The target is an HTH domain protein from Staphylococcus that binds the mecA promoter region.

Target sequence: MDRQSFTDLIQTKFKMVRIEAGYTQDTMAQTIGLSKKTLVQIEKERVLPNWTTCISICALFRDSEVLNSTFGCDPLEIVSNNFKKSLCISKPCTNK

Starting binder sequence: MRYRLQVNVFNPDSGLSREELNREIARLMKEAGAKALPAIHTFEIENPAAVERFIERLRRSPYKFKRLLGVLEEEDENGNIKDTLLKVELQ

Here is the predicted structure of the unmutated complex.
């Protein structure tokens, strides 16, 4: 999965993840470190979430059924594959 | 009034790949009267009755769909959106 496709998926599922968690837009914005204005524009699909926002969603909502079913796996595995392309894939290779 | 439906269907025991699942969900949505939108798992429907038709088709499917999570968005002329969470057990 490339970075653009990942970002598009996060934007598309953004509102559903928030509603699944039971958060208001204000609570979600504070939780992930966005202004409410930026959050509203992401949910209206007028602005793509930036990379750090996409990572924050995957980390904070790792247990989201929406994200897990959308990716077909652990959201942090998706993040590691996209972020660690120059390092280890899927699992730490730091042993030995 | 515009209705937009976004859904995730959970089917860990179906034997379907993710792509096969997405195609089957799109097929059942079309039979329920929905139109697929470019965004993943996203559909335009004429009215909320299409949601019930889609759920019925999921329950009758030979695939053993377990659960549905979704959001029904109702958008008025001014762009105001009302969201309804859907959580449905299928088996």
């Amino acid at each position: 999965m490339d970075r653009q496709s990942f970002t598009d998926l996060i934007q598309t599922k953004f509102k559903m993840v928030r509603i699944e968690a039971g958060y208001t837009q204000d609570t979600m914005a504070q939780t992930i470190g966005l202004s409410k204005k930026t959050l509203v524009q992401i949910e209206k699909e007028r602005v793509l979430p930036n990379w750090t926002t996409c990572i924050s969603i995957c980390a904070l909502f790792r247990d989201s059924e929406v994200l897990n079913s959308t990716f077909g796996c652990d959201p942090l595995e998706i993040v590691s594959n996209n972020f660690k392309k120059s390092l280890c894939i899927s699992k730490p290779c730091t042993n030995k | 009034m515009r209705y937009r439906l976004q859904v995730n269907v959970f089917n860990p025991d179906s034997g379907l790949s993710r792509e096969e699942l997405n195609r089957e969900i799109a097929r059942l949505m079309k039979e329920a009267g929905a139109k697929a939108l470019p965004a993943i798992h996203t559909f335009e429907i004429e009215n909320p009755a299409a949601v019930e038709r889609f759920i019925e088709r999921l329950r009758r499917s030979p695939y053993k769909f377990k659960r549905l999570l979704g959001v029904l968005e109702e958008e008025d002329e001014n762009g105001n959106i009302k969201d309804t969470l859907l959580k449905v057990e299928l088996q």

Every structure and outcome here is a computed prediction, with no binding measurement behind it.

Q: True or false: relative to the starting design, R4I is predicted to favor binding.

A: False; it is predicted to disfavor binding. The binder's Arg4, on the first strand, forms a salt bridge with Glu45 in a target loop. Isoleucine is shorter and uncharged and finds no lasting contact, so the lost charge pair is the likely cost. The starting design stays.

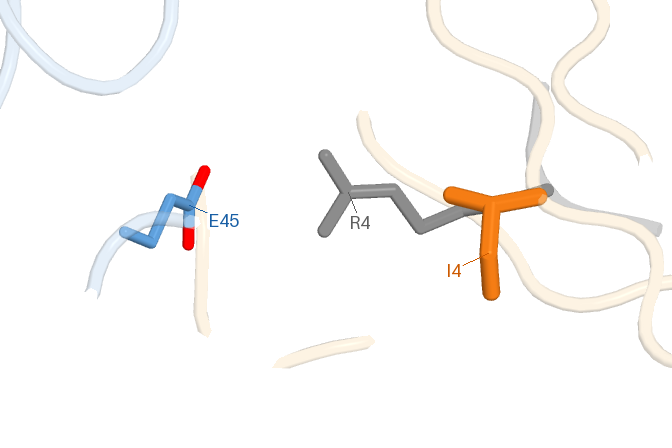
R4I beside target Glu45, with the old side chain in gray, the new one in orange and the target's residues in blue. Only one of the repeated predictions is pictured each time, with dashes for its possible hydrogen bonds; some don't hold up in repeat predictions, and the text doesn't count them.

Q: Is predicted binding better after L69V and D83T?

A: No, it's far worse. On the binder's third strand, Val69 still rests against target Met16, as leucine did. On the fourth, Asp83 had a salt bridge to target Lys15 and lay against Ile19, whereas threonine only grazes them. That looks like the larger loss, though the replacements are not tested separately.

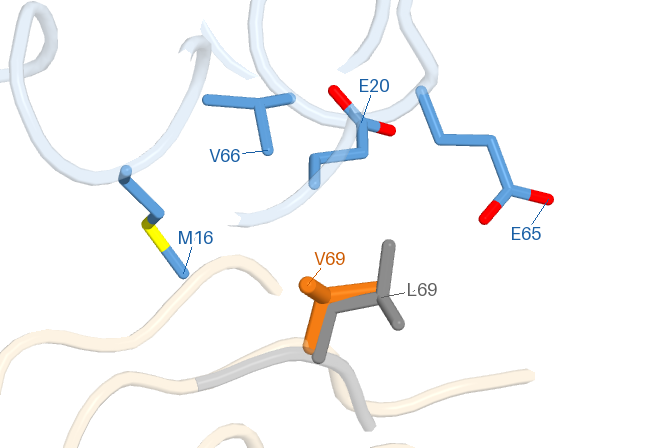
L69V with target Met16, Glu20, Glu65 and Val66.

Q: How is I81V expected to change the binder's engagement with the target?

A: It leaves engagement about the same. Isoleucine and valine at this fourth-strand position both just brush target Lys15, so there seems little to lose by trimming the side chain. The replacement is not kept.

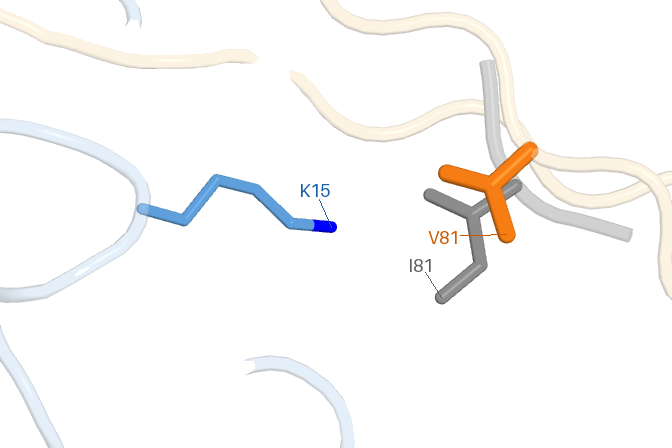
I81V near target Lys15.

Q: True or false: L69F with E73A would favor binding in the model.

A: False; the pair is predicted to weaken it. The binder's Phe69 leaves target Met16 and settles against Glu20 and Val66. On the same strand, Ala73 gives up the salt bridge and packing that glutamate had with target Lys15. Either change could be responsible.

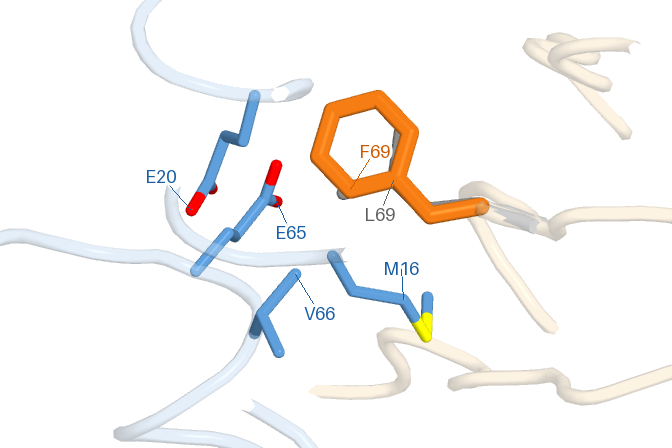
L69F among target Met16, Glu20, Glu65 and Val66.

Q: Does computed binding improve after N8S?

A: No, it gets worse. From the first strand, the binder's Asn8 hydrogen-bonds to target Lys13, Ser69, Thr70 and the backbone of Val66, and touches Met16. Serine keeps only the bond to Lys13. An amide can donate and accept hydrogen bonds in several directions, and a short hydroxyl probably cannot span the same partners.

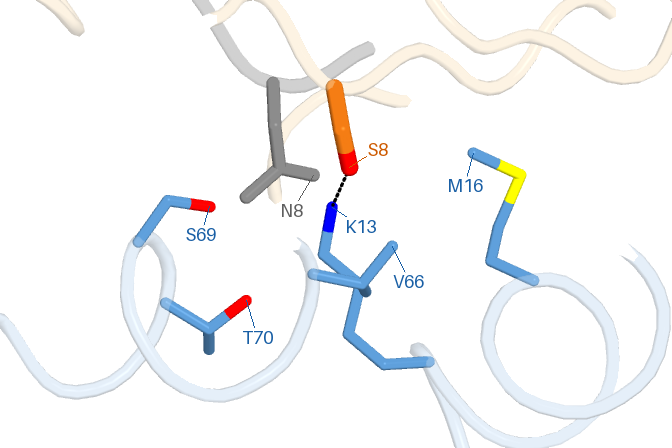
N8S with target Lys13, Met16, Val66, Ser69 and Thr70.

Q: What do R67K and I81T do to predicted engagement?

A: They leave it essentially unchanged. Lysine at binder position 67, on the third strand, preserves arginine's salt bridge with target Glu65, suggesting that either positive side chain will serve. Thr81 loses only a faint touch on target Lys15. Neither is carried forward.

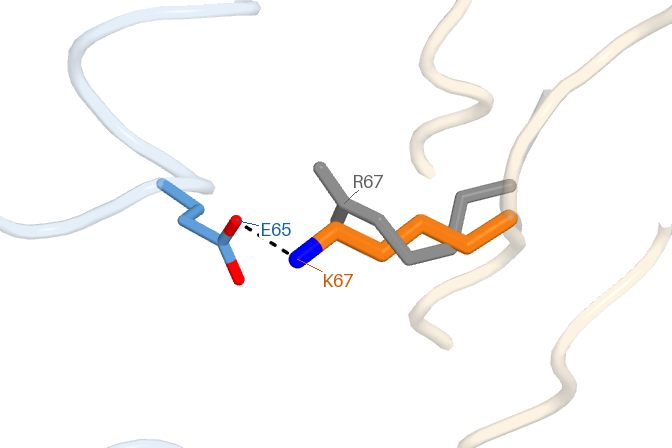
R67K beside target Glu65.

Q: True or false: Q6P and E73D together are predicted to help binding.

A: False; they are predicted to hurt it badly. The binder's Gln6 hydrogen-bonds to the backbone of target Thr12 and lies across Thr12, Lys13 and Met16. Proline retains just a glancing contact with Met16, and its ring generally suits a strand poorly. The binder's His41 also loses hold of target Lys13. Since Asp73 keeps the salt bridge to target Lys15, proline is the likelier cause.

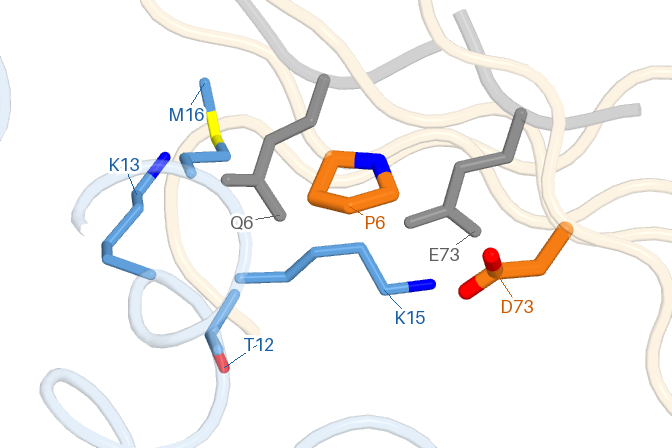
Q6P and E73D with target Thr12, Lys13, Lys15 and Met16.

Q: Is modelled binding better after R4D and D83N, or not?

A: Not better; it's much worse. The binder's Asp4 has the wrong charge to pair with target Glu45. Asn83 still sits against target Ile19 but, being neutral, forms no salt bridge with Lys15. The binder's Gln6 loses some packing too. Removing charge pairs in separate parts of the interface plausibly compounds the damage.

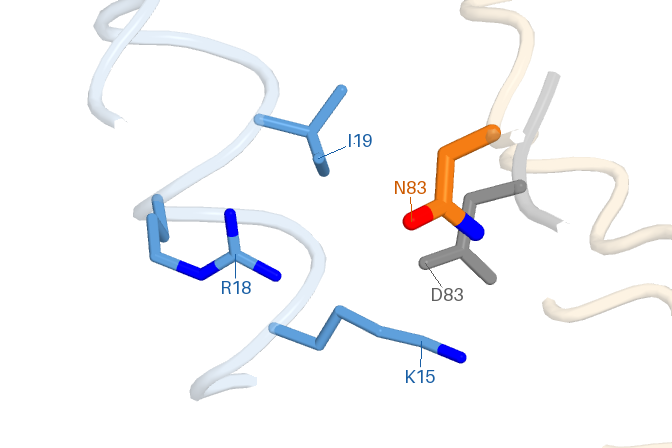
D83N with target Lys15, Arg18 and Ile19.

Q: How would N8Q affect engagement in the model?

A: It weakens predicted engagement. The binder's Gln8 still hydrogen-bonds to target Lys13 and Ser69, but it loses the bonds to Thr70 and the Val66 backbone, merely resting against Val66. The amide is the same with an extra carbon of reach, which suggests that its exact placement matters.

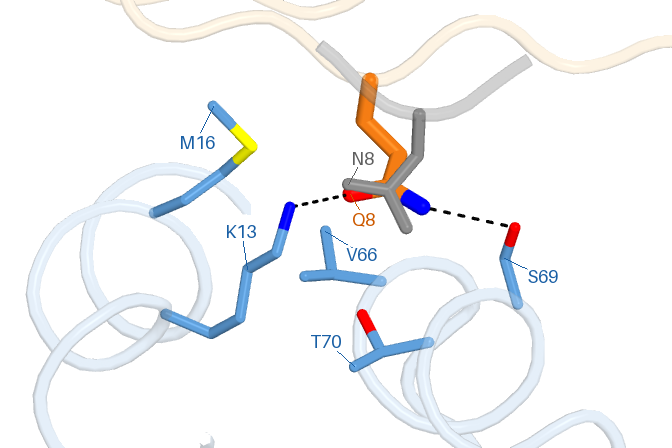
N8Q with target Lys13, Met16, Val66, Ser69 and Thr70.

Q: True or false: R18E is expected to favor binding.

A: False; predicted binding is about the same. Arg18, on the binder's first helix, lies against target Phe71 and hydrogen-bonds to its backbone, while glutamate only skims Thr70. The contacts don't explain why this loss is tolerated. Arginine stays.

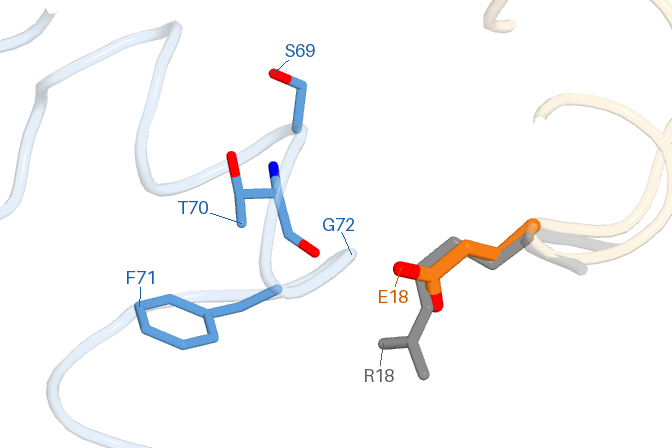
R18E near target Ser69, Thr70, Phe71 and Gly72.

Q: Is predicted binding any better with H41D and D83Q?

A: No, it's far worse. In a binder loop, Asp41 trades histidine's hydrogen bond to target Lys13, and its packing on Lys13 and Thr70, for a salt bridge with Lys13. Gln83 loses the bridge to target Lys15 and the contact with Ile19, and the binder's Arg18 lets go of Phe71. A new charge pair apparently cannot offset all this.

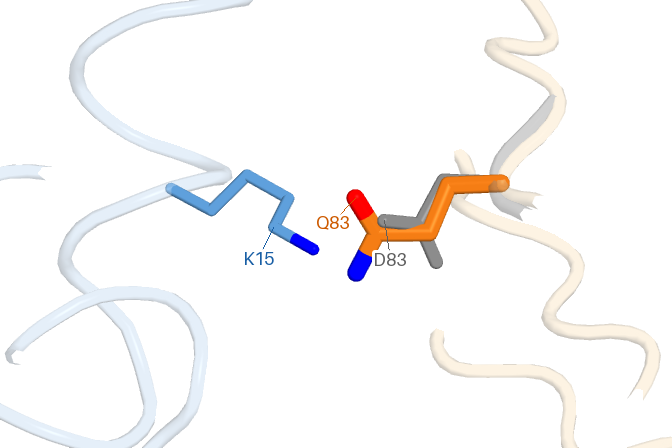
D83Q near target Lys15, with the old binder laid onto the new pose.

Q: How do N8H and L69N change computed engagement?

A: They weaken it. The binder's His8 presses against much of asparagine's site and bonds to target Lys13 and Ser69, but misses the hydrogen bonds to Thr70 and the Val66 backbone. Polar Asn69 hardly reaches target Met16. The binder's Gln6 gains a bond to target Glu45 while losing its packing, so several losses may contribute.

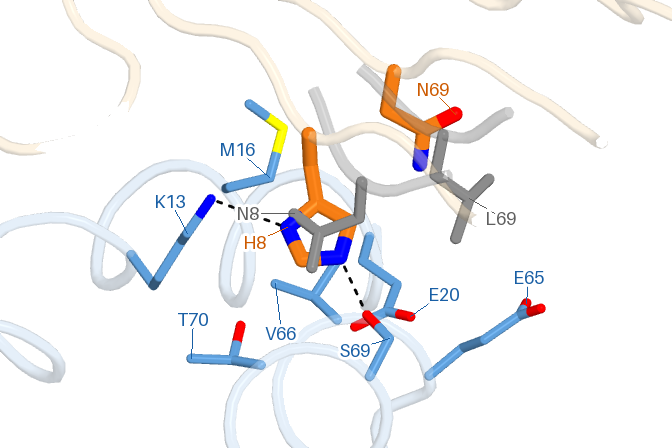
N8H and L69N with target Lys13, Met16, Glu20, Glu65, Val66, Ser69 and Thr70.

Q: True or false: the model favors L69H and E73L over the best design so far.

A: False; predicted binding is far worse. The binder shifts on the target: His69 moves from target Met16 to Arg62 and Asp63, and Leu73, unable to form a salt bridge with Lys15, lands on Ile55. The binder's Gln6 also loses its bond to the Thr12 backbone. These new contacts seem to reflect a displaced binder rather than a better fit.

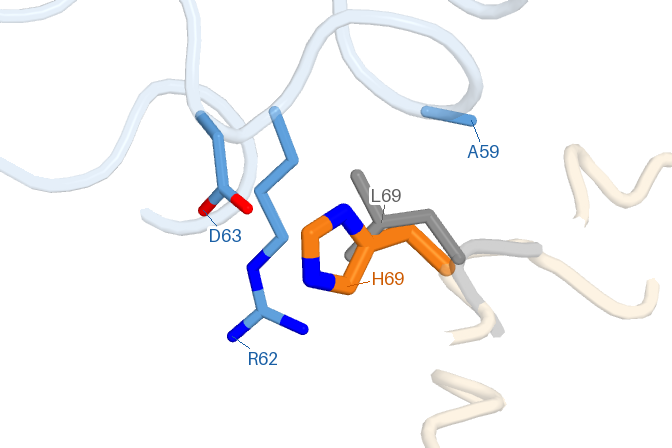
L69H with target Ala59, Arg62 and Asp63, the old binder laid onto the new pose.

Q: Is binding expected to be better after N8F and F10L?

A: No, it's much worse, and the binder has no reliable predicted placement, so new contacts cannot be read. Phenylalanine at binder position 8 cannot make asparagine's side-chain hydrogen bonds, which is a plausible cause. Position 10, where the old ring met target Glu65 and Ser69, changes too, so this trial alone cannot assign blame.

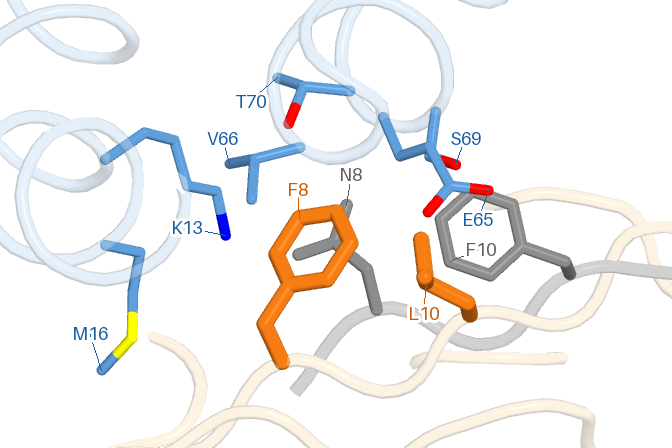
N8F and F10L with target Lys13, Met16, Glu65, Val66, Ser69 and Thr70.

Q: How would G70N alter predicted engagement?

A: It weakens engagement. The binder's Gly70, on the third strand, only brushes target Met16, and asparagine makes no stable contact. The binder's Gln6 loses its packing against target Thr12 and Lys13. The effect may be indirect, with the added side chain unsettling neighboring strands.

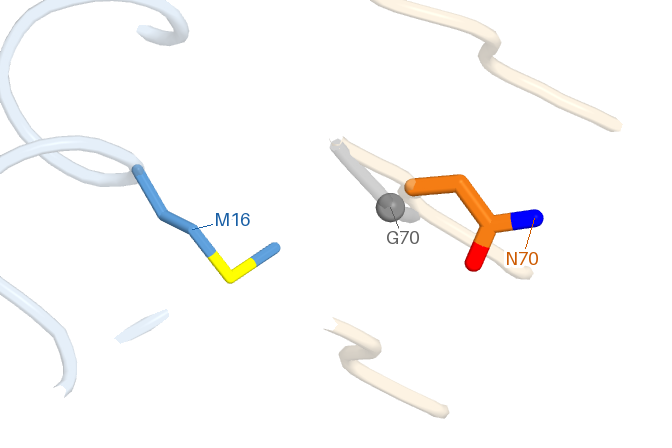
G70N near target Met16.

Q: True or false: F10L on its own is predicted to favor binding.

A: True. Leucine on the binder's first strand keeps the contact with target Ser69 and drops the one with Glu65. Elsewhere, the binder's Leu85 gains packing against target Glu20, while its Ile40 leaves target Leu9. The smaller side chain may let the sheet seat better, though the contacts don't settle this. The result also points to N8F as the problem in the earlier pair. F10L is carried forward into the best design so far.

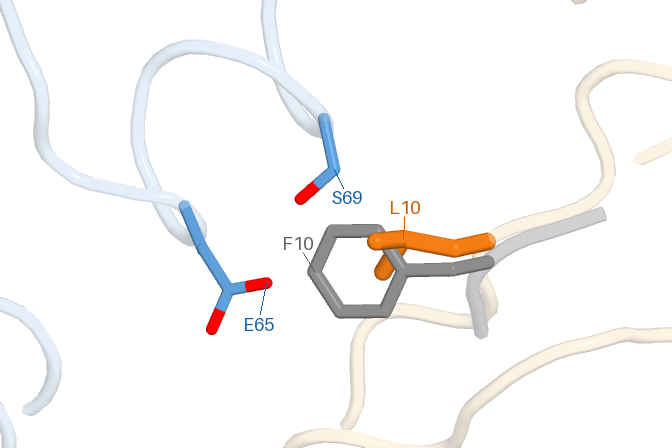
F10L beside target Glu65 and Ser69.

Q: With Leu10 in place, is computed binding better after N8D and G70K?

A: No, it's far worse, and the model cannot place the binder with confidence. Aspartate at binder position 8 matches asparagine's size but lacks its hydrogen-bond donor. Lysine puts a long, charged side chain at position 70, where asparagine already fared worse than glycine. Either could be at fault.

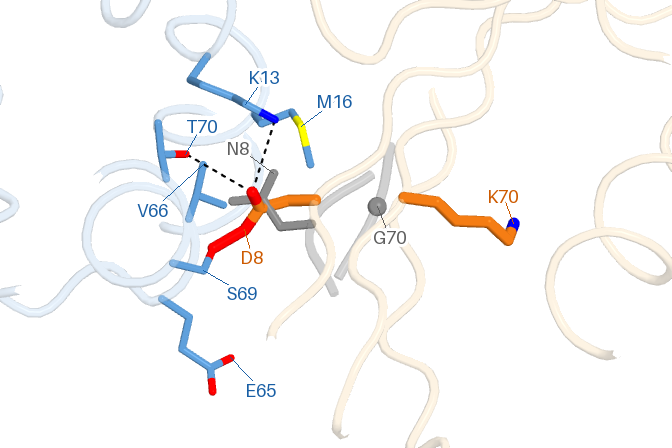
N8D and G70K with target Lys13, Met16, Glu65, Val66, Ser69 and Thr70.

Q: How are L10V and L85E expected to change engagement?

A: They weaken it greatly. The binder shifts, and its Val10 meets target Glu65 instead of Ser69. On the fourth strand, Glu85 still touches target Ile19 and gains a salt bridge to target Arg18, but loses Glu20 and sits near the like-charged Glu43. Hydrogen bonds from the binder's Gln6 to target Thr12 and from its Val7 backbone to Lys13 disappear. Repulsion and the altered seating probably outweigh the new bridge.

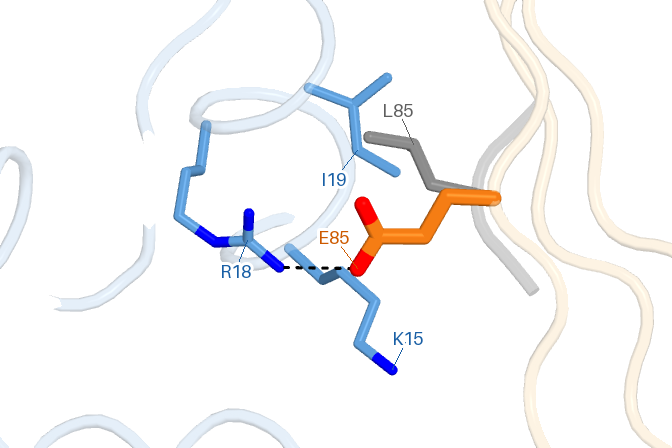
L85E with target Lys15, Arg18 and Ile19, the old binder laid onto the new pose.

Q: True or false: relative to the best design so far, A39S and H41N would favor predicted binding.

A: True. Both sit in a binder loop. Ala39 only grazed target Thr12 and Glu45, whereas serine's hydroxyl hydrogen-bonds to Glu45. His41 makes only light contact with target Lys13 in the Leu10 design, and asparagine does likewise. The binder's Asn8 loses its packing on target Met16. The new hydrogen bond is the likeliest source of the gain, though serine is not tested alone. Both replacements are kept.

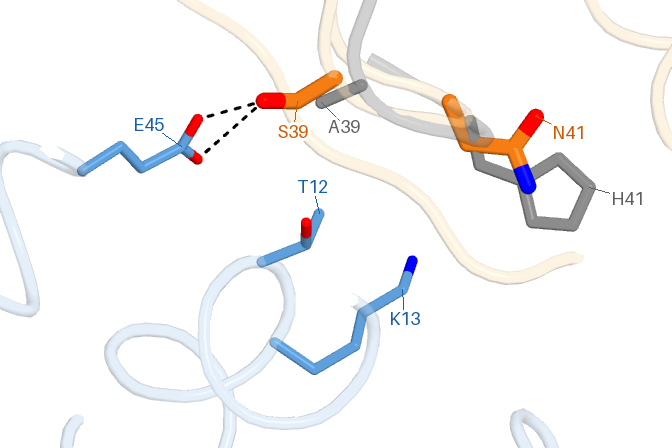
A39S and H41N with target Thr12, Lys13 and Glu45.

The best design overall carries F10L, A39S and H41N. It is predicted to bind far better than the starting design, with a confidently modelled interface.

Final binder sequence: MRYRLQVNVLNPDSGLSREELNREIARLMKEAGAKALPSINTFEIENPAAVERFIERLRRSPYKFKRLLGVLEEEDENGNIKDTLLKVELQ

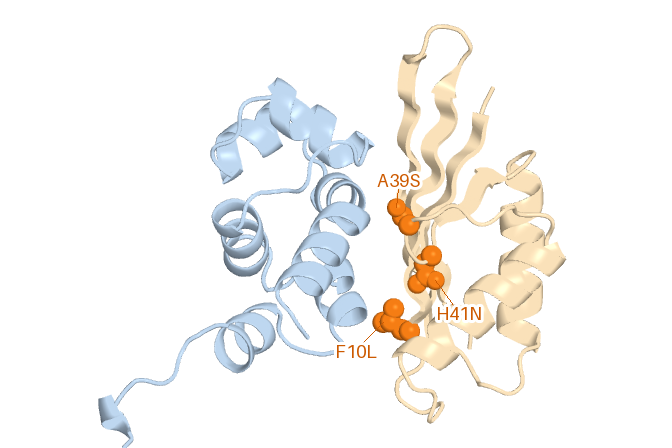
The whole final complex, with the target in pale blue, the binder in pale orange and the side chains that differ from the start as orange spheres.

For this target, the predictions favor a precise polar fit along the binder's first strand. Asn8 bonds to target Lys13, Ser69, Thr70 and the Val66 backbone, and every design that replaces it fares worse. Beside it, Gln6 holds the target's Thr12 backbone, and leucine at position 10 is preferred to phenylalanine against Ser69.

They also favor matched charges: acidic side chains at binder positions 73 and 83 for target Lys15, and arginine or lysine at 67 for Glu65. Target Glu45 appears to reward a partner, supplied by the binder's Arg4 at the start and by Ser39 in the final design. Nonpolar packing completes the interface, with the binder's Val71 and Leu85 covering target Ile19, Val71 also meeting Met16, and Leu69 ending up against Glu65 and Val66. The acids at 73 and 83 and the leucines at 69 and 85 are only changed in paired trials, so their individual worth is less certain.

Binder positions 18 and 81 tolerate the replacements tried. The predictions argue against proline at 6, against replacing Gly70, and against gaining a salt bridge at the expense of established contacts or next to a like charge.